# Changing a minibinder against a Bosea response regulator domain

The target was a response regulatory domain-containing protein from unclassified Bosea, possibly just one domain of it.

Target sequence: MDGPTGGPRVLILEDEAIIAMDVEGILTDAGFDVMATVASCAAAMDWLVADRVDVALLDLDLLDGSSDLVARRLNDLGIPFVVFSGSSQKNETIHPVFLTGGWLEKPSPAERIVAAVRQAVLPEPVA

Starting binder: SLEKEKIKLKLLEKYLFLREERIIYGEMAKSGEISPEEYDDFLEINKKIRKELRDEYYSIFFN

Modelled complex:
């Protein structure tokens, strides 16, 4: 649960550098420890072999395609995730693995990004 | 387009500057060179500027 700063450790999967840096700043300001930002599924998979995080924020598509296999790996490792997608395809069938995580549409206010990631890390919300 | 690529590069440069600035001020706060209040003031300004850059990016590239 603890990173170098003492906050929850985050892995960001995002292939657009500006978005990645913006989200990194948002989460860092909110007390999260952003361990890495990766732009491909391959880099994410390599990173997850070598180290651990408490939560991941992932785009549906990265440089090397859909992130569904990374989401499956995160589930296998017991790491919650939030999808951060530019698509608002509410009527489209999404890969079932993405339904096991949170969902956030681009663009999103910083507060909503923080809330979604914090919710993913926390135990069941109180009524 | 080439014009949009130039805009992205300028925005990225500004984001990198804000990130570097935050690292420097963080070290100054750790060393006591600035007070906790001065550091908090800096963080608020840094966050406001980043929000302006975020709004600009999305208005151009997600509009």
């Amino acid at each position: 649960m603890d990173g170098p700063t003492g906050g929850p450790r985050v892995l960001i999967l995002e292939d657009e550098a500006i978005i990645a840096m913006d989200v990194e700043g948002i989460l860092t300001d909110a007390g999260f420890d952003v361990m890495a930002t990766v732009a491909s599924c391959a880099a994410a998979m390599d990173w997850l072999v070598a180290d651990r995080v408490d939560v991941a924020l992932l785009d549906l598509d990265l440089l090397d395609g859909s992130s569904d296999l990374v989401a499956r790996r995160l589930n296998d490792l017991g790491i919650p995730f939030v999808v951060f997608s530019g698509s608002s395809q509410k009527n489209e069938t999404i890969h079932p693995v993405f339904l096991t995580g949170g969902w956030l549409e681009k663009p999103s206010p910083a507060e909503r990004i923080v809330a979604a990631v914090r919710q993913a890390v926390l135990p069941e919300p109180v009524a | 387009s080439l014009e949009k690529e130039k805009i992205k590069l300028k925005l990225l440069e500004k984001y990198l500057f804000l990130r570097e600035e935050r690292i420097i001020y963080g070290e100054m706060a750790k060393s006591g060179e600035i007070s906790p209040e001065e550091y908090d003031d800096f963080l608020e300004i840094n966050k406001k500027i980043r929000k302006e850059l975020r709004d600009e990016y999305y208005s151009i590239f997600f509009n």

All structures and binding outcomes here were computed predictions, not measurements.

## L12→A/R19→A/R54→M

On the binder's first helix, L12 touched target I18, while R19 lay against target M21 and formed a salt bridge with E24. On the second, R54 met target I26 and paired with D22. In this variant, predicted recognition was poorer than in the starting design, the initial baseline.

A12 only grazed the target, A19 lost steady contact, and M54 rested on target I18, I19 and D22. Losing two salt bridges and some nonpolar surface probably hurt.

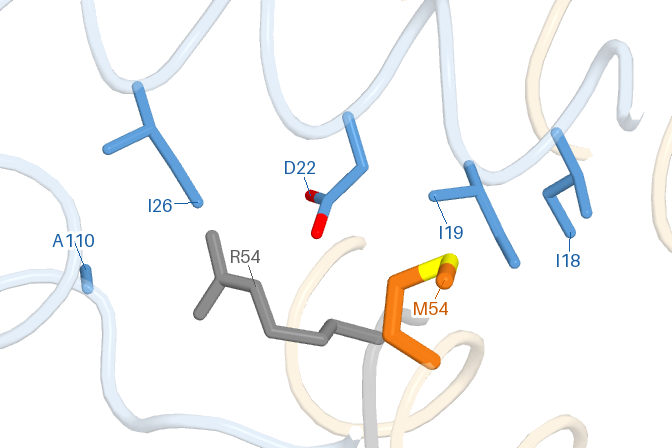
R54→M near target I18, I19, D22 and I26, with the old side chain gray, the new one orange and target residues blue. Each close-up shows one of several predicted models, with close polar atoms joined by dashes; only those that persist from model to model count as bonds in the text.

## Y15→M/L16→I/R22→K

On the first helix, Y15 touched target I18 and M21 and hydrogen-bonded to D22. L16 met target M21, and R22 lay against target T28 and paired with D29. With these changes, the target was predicted to be held more tightly, and all three entered the baseline.

M15 and I16 both covered target M21, with M15 also reaching D22. K22 kept the salt bridge and hydrogen-bonded to target T28. Better nonpolar fit or the new bond may have helped, but no change was isolated.

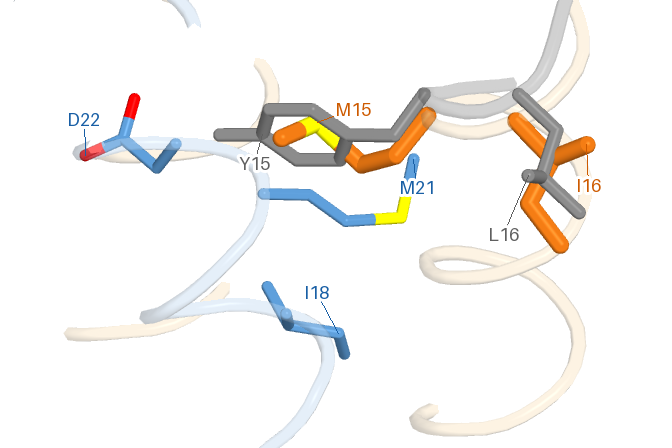
Y15→M/L16→I beside target I18, M21 and D22.

## R54→L/Y57→F/Y58→R

Along the second helix, R54 paired with target D22, Y57 covered target E16, I18 and I19, and Y58 met target P107. The predicted effect was strongly unfavorable.

The model could not place the binder reliably. Removing a salt bridge and an aromatic contact together may have left this helix poorly anchored.

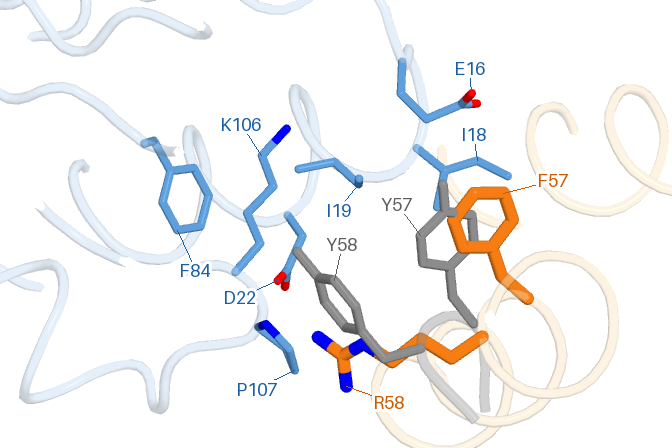
Y57→F/Y58→R near target E16, I18, I19 and P107.

## L11→K/K22→E/R54→S

Binder L11 touched target I18, while K22 and R54 paired with target D29 and D22, respectively. Predicted recognition was far poorer than in the baseline.

K11 scarcely reached target I18, and S54 offered D22 a hydrogen bond without a charge. E22 put a carboxylate beside target D29, probably turning attraction into repulsion.

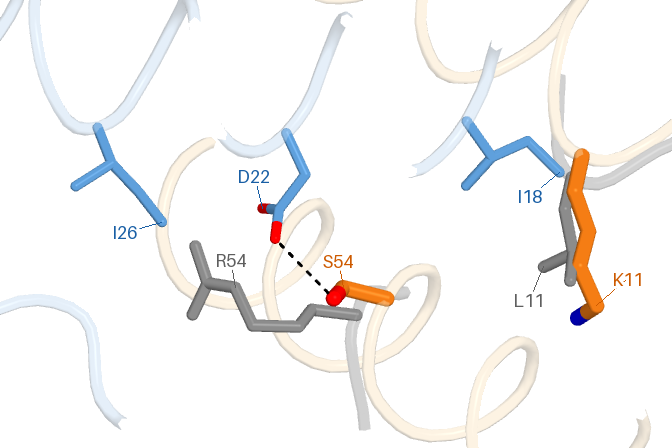
R54→S/L11→K near target I18, D22 and I26.

## R50→Q

R50, on the second helix, formed a salt bridge with target D29. With glutamine there, the modelled hold was weaker.

Q50 made no lasting contact, and binder K47 also came away from target D29. These losses may have contributed, though they need not have been the whole cause.

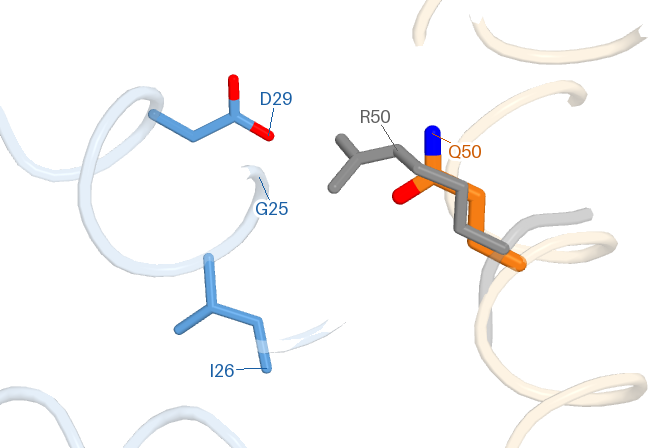
R50→Q near target G25, I26 and D29.

## R54→F

R54 lay against target I26 and paired with D22. This single change was predicted to be highly unfavorable.

No dependable binding arrangement emerged. A rigid, uncharged ring presumably could not replace arginine's combination of a flexible stem and a cationic tip.

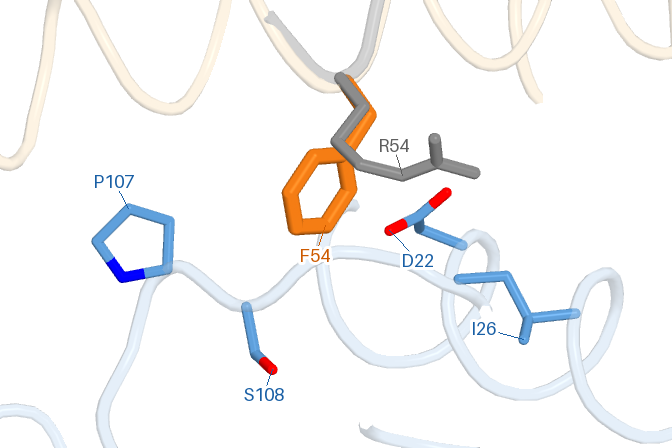
R54→F overlaid on the baseline's pose, near target D22, I26, P107 and S108.

## R50→H

The baseline's R50 paired with target D29. In the histidine variant, computed recognition was poorer.

H50 hydrogen-bonded to target D22 instead. Binder K47 left target D29, and binder R19 lost its bridge to target E24, so the new bond perhaps failed to offset wider disruption.

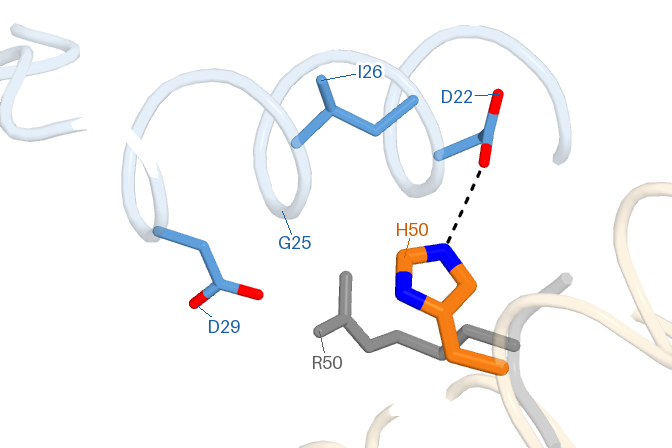
R50→H near target D22, G25, I26 and D29.

## M15→S/R54→H/Y57→R

Binder M15 covered target M21 and D22, R54 paired with D22, and Y57 lay over target E16, I18 and I19. With these replacements, the predicted hold was much weaker.

The binder's position became uncertain, plausibly because both helices gave up nonpolar surface while position 54 lost its dependable charge.

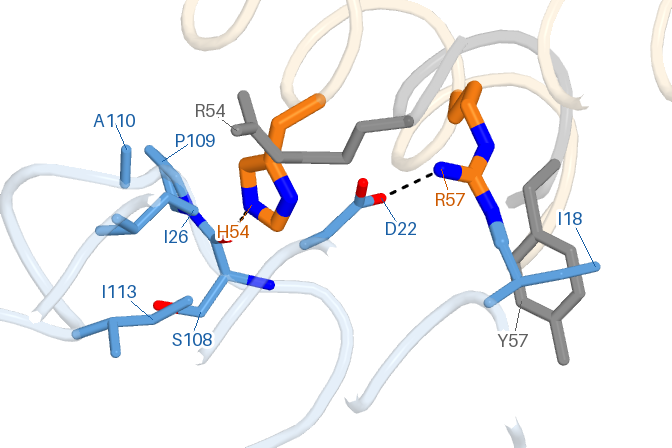
R54→H/Y57→R near target I18, D22 and I26.

## I16→L/K22→S/R54→N

Binder I16 touched target M21, K22 engaged target T28 and D29, and R54 paired with target D22. The computed effect was strongly unfavorable.

No convincing complex formed in the model. Leucine had served at 16 in the starting design, making the two lost positive charges the likelier cause.

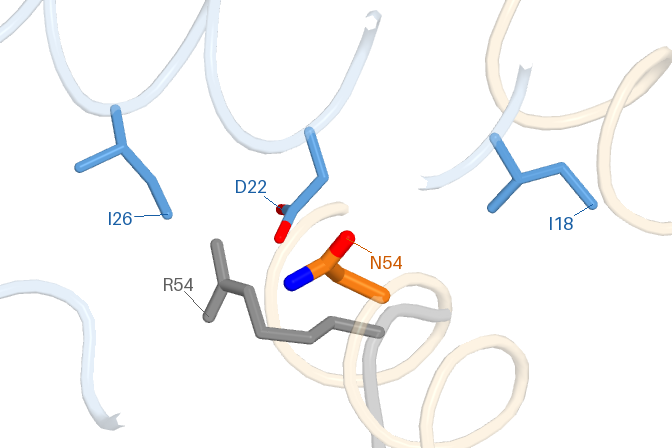
R54→N superimposed on the baseline's pose, beside target I18, D22 and I26.

## R50→I

Here isoleucine replaced the arginine that paired with target D29. Predicted recognition was about equal to that of the baseline, which was retained.

I50 only brushed target D22, binder K47 again left target D29, and binder F62 gained target G86. The R50 salt bridge thus appeared dispensable, and the contacts did not clearly explain why isoleucine fared better than glutamine or histidine.

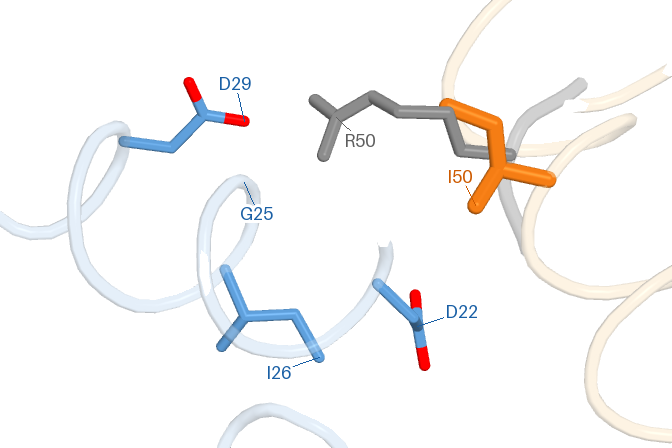
R50→I near target D22, G25, I26 and D29.

## D40→E/K47→I

On the second helix, D40 had no regular target contact, and K47 rested against target D29. With both changes, the modelled hold was tighter, and the pair joined the baseline.

E40 remained off the interface, and I47 still touched target D29. The contacts left the gain unexplained, although glutamate generally suits helices better than aspartate, and isoleucine might have fitted more snugly.

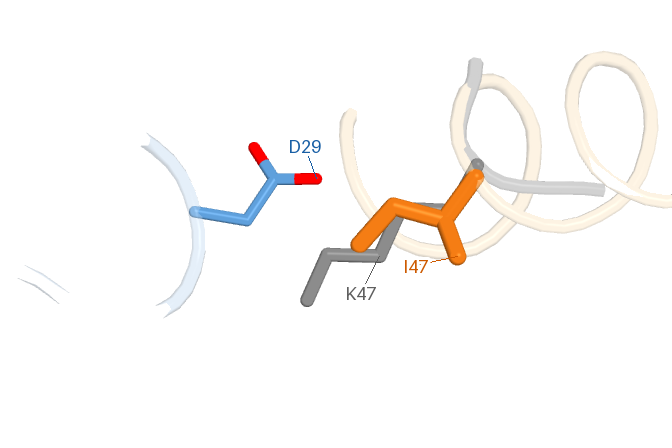
K47→I beside target D29.

## I16→Y/I47→R

Binder I16 touched target M21, and I47 touched target D29. The predicted effect was very unfavorable.

Both replacements kept those partners, so the contacts offered little explanation. Tyrosine may have been too bulky, and R47 formed no salt bridge despite its acidic neighbor.

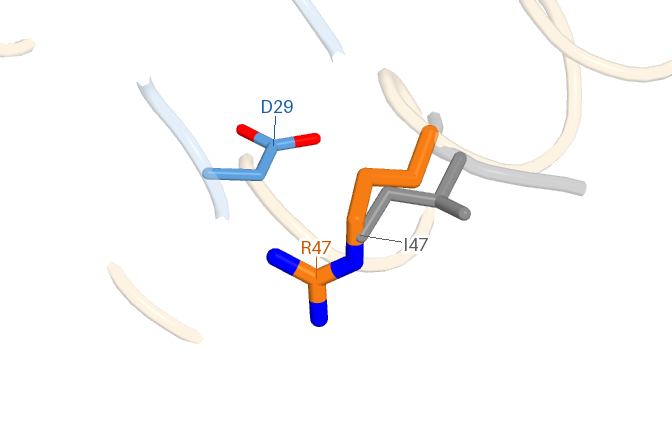
I47→R beside target D29.

## I47→R/R54→Q/F62→W

Binder I47 met target D29, R54 paired with target D22, and F62, in the terminal loop, touched target I19 and K106. Computed recognition was far poorer than in the baseline.

R47 hardly reached target D29, Q54 hydrogen-bonded to the backbone of target I18, and W62 exchanged target I19 for G86. Binder R50 took over the bridge to target D22, apparently without making up for the losses.

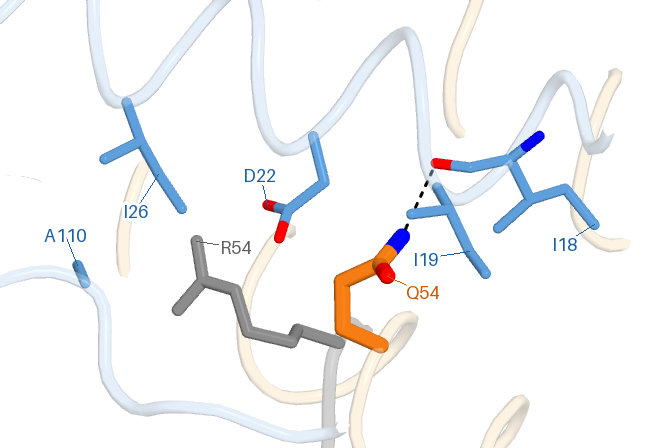
R54→Q near target I18, I19, D22 and I26.

## K8→Y

K8, early in the first helix, touched target I18 and formed a salt bridge with E16. With tyrosine there, the target was predicted to be held more tightly, and Y8 was carried forward.

Y8 lay against both residues and hydrogen-bonded to target E16, as binder Y57 now did too. The ring probably covered the isoleucine better while its hydroxyl satisfied the carboxylate.

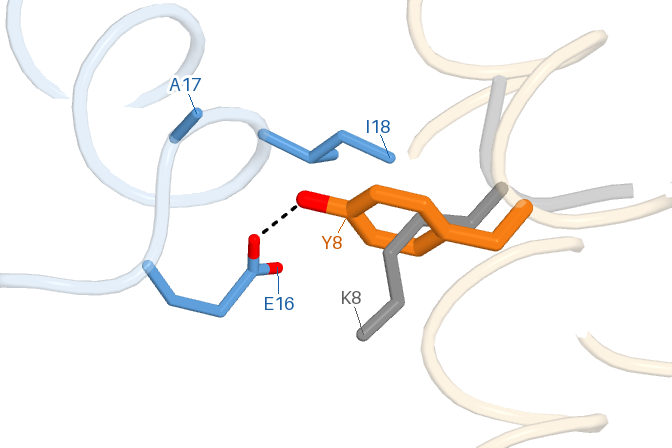
K8→Y beside target E16, A17 and I18.

## M15→I/R54→K

Binder M15 touched target M21 and D22, while R54 met target I26 and paired with D22. The predicted effect was sharply unfavorable.

I15 traded target D22 for I18. K54 kept the salt bridge and reached the backbone of target S108, but lost I26. Charge alone may have been insufficient at 54, though I15 could also have been responsible.

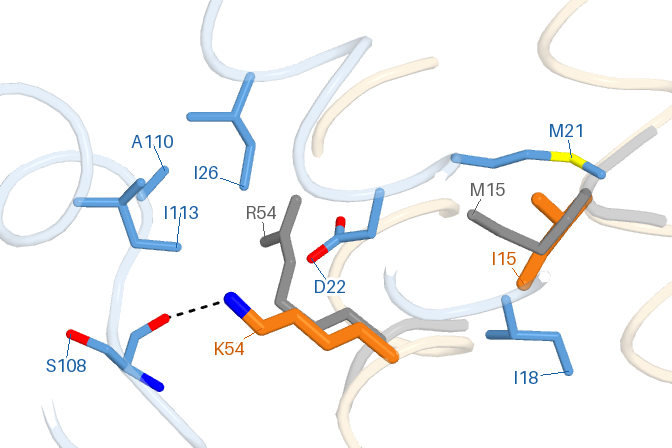
R54→K/M15→I near target I18, M21, D22 and I26.

## I47→H

Binder I47 rested on target D29. In the histidine variant, modelled recognition was poorer than in the baseline.

H47 made only glancing contact there, suggesting that the branched aliphatic side chain fitted better than a polar ring.

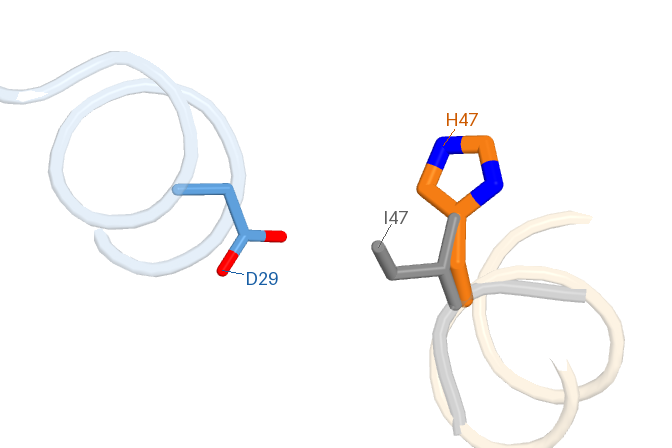
I47→H beside target D29.

## R54→N/F62→Y

Binder R54 engaged target D22 and I26, and F62 touched target I19 and K106. With both replaced, the predicted hold was far weaker.

The model found no reliable placement. Short, neutral asparagine was the likelier cause, given the other results at 54, but Y62 was never tested alone.

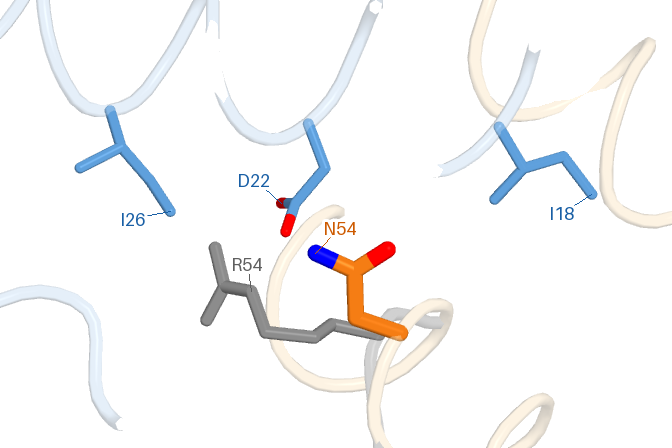
R54→N laid onto the baseline's pose, near target I18, D22 and I26.

## What the predictions favored

The best design carried K8→Y/Y15→M/L16→I/R22→K/D40→E/K47→I. It was predicted to bind far better than the starting design, with a confidently modelled interface.

Final binder: SLEKEKIYLKLLEKMIFLREEKIIYGEMAKSGEISPEEYEDFLEINIKIRKELRDEYYSIFFN

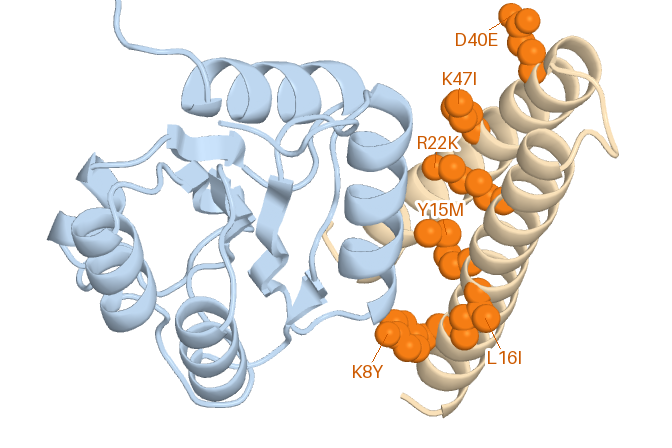
The final complex, with the target pale blue, the binder pale orange and changed side chains as orange spheres.

The predictions favored a nonpolar face over target I18, I19 and M21. Binder L12, M15 and I16 supplied it on the first helix, with aromatic Y57, Y58 and F62 covering I19 and its surroundings, including target K106 and P107. At target E16, tyrosine was preferred to lysine at binder position 8.

The target's other acidic contacts were met by positive side chains: binder R19 for E24, K22 and R50 for D29, and above all R54 for D22. Every variant replacing R54 fared worse, although only phenylalanine was tested alone. Extra charge was not always useful, since the best design had isoleucine at 47, and isoleucine was also tolerated at 50.

The predictions argued against replacing R54, using histidine at 47 or 50, or using glutamine at 50. Less certainly, because they came with other changes, they also disfavored an acid at 22, a bulky ring at 16 and arginine at 47.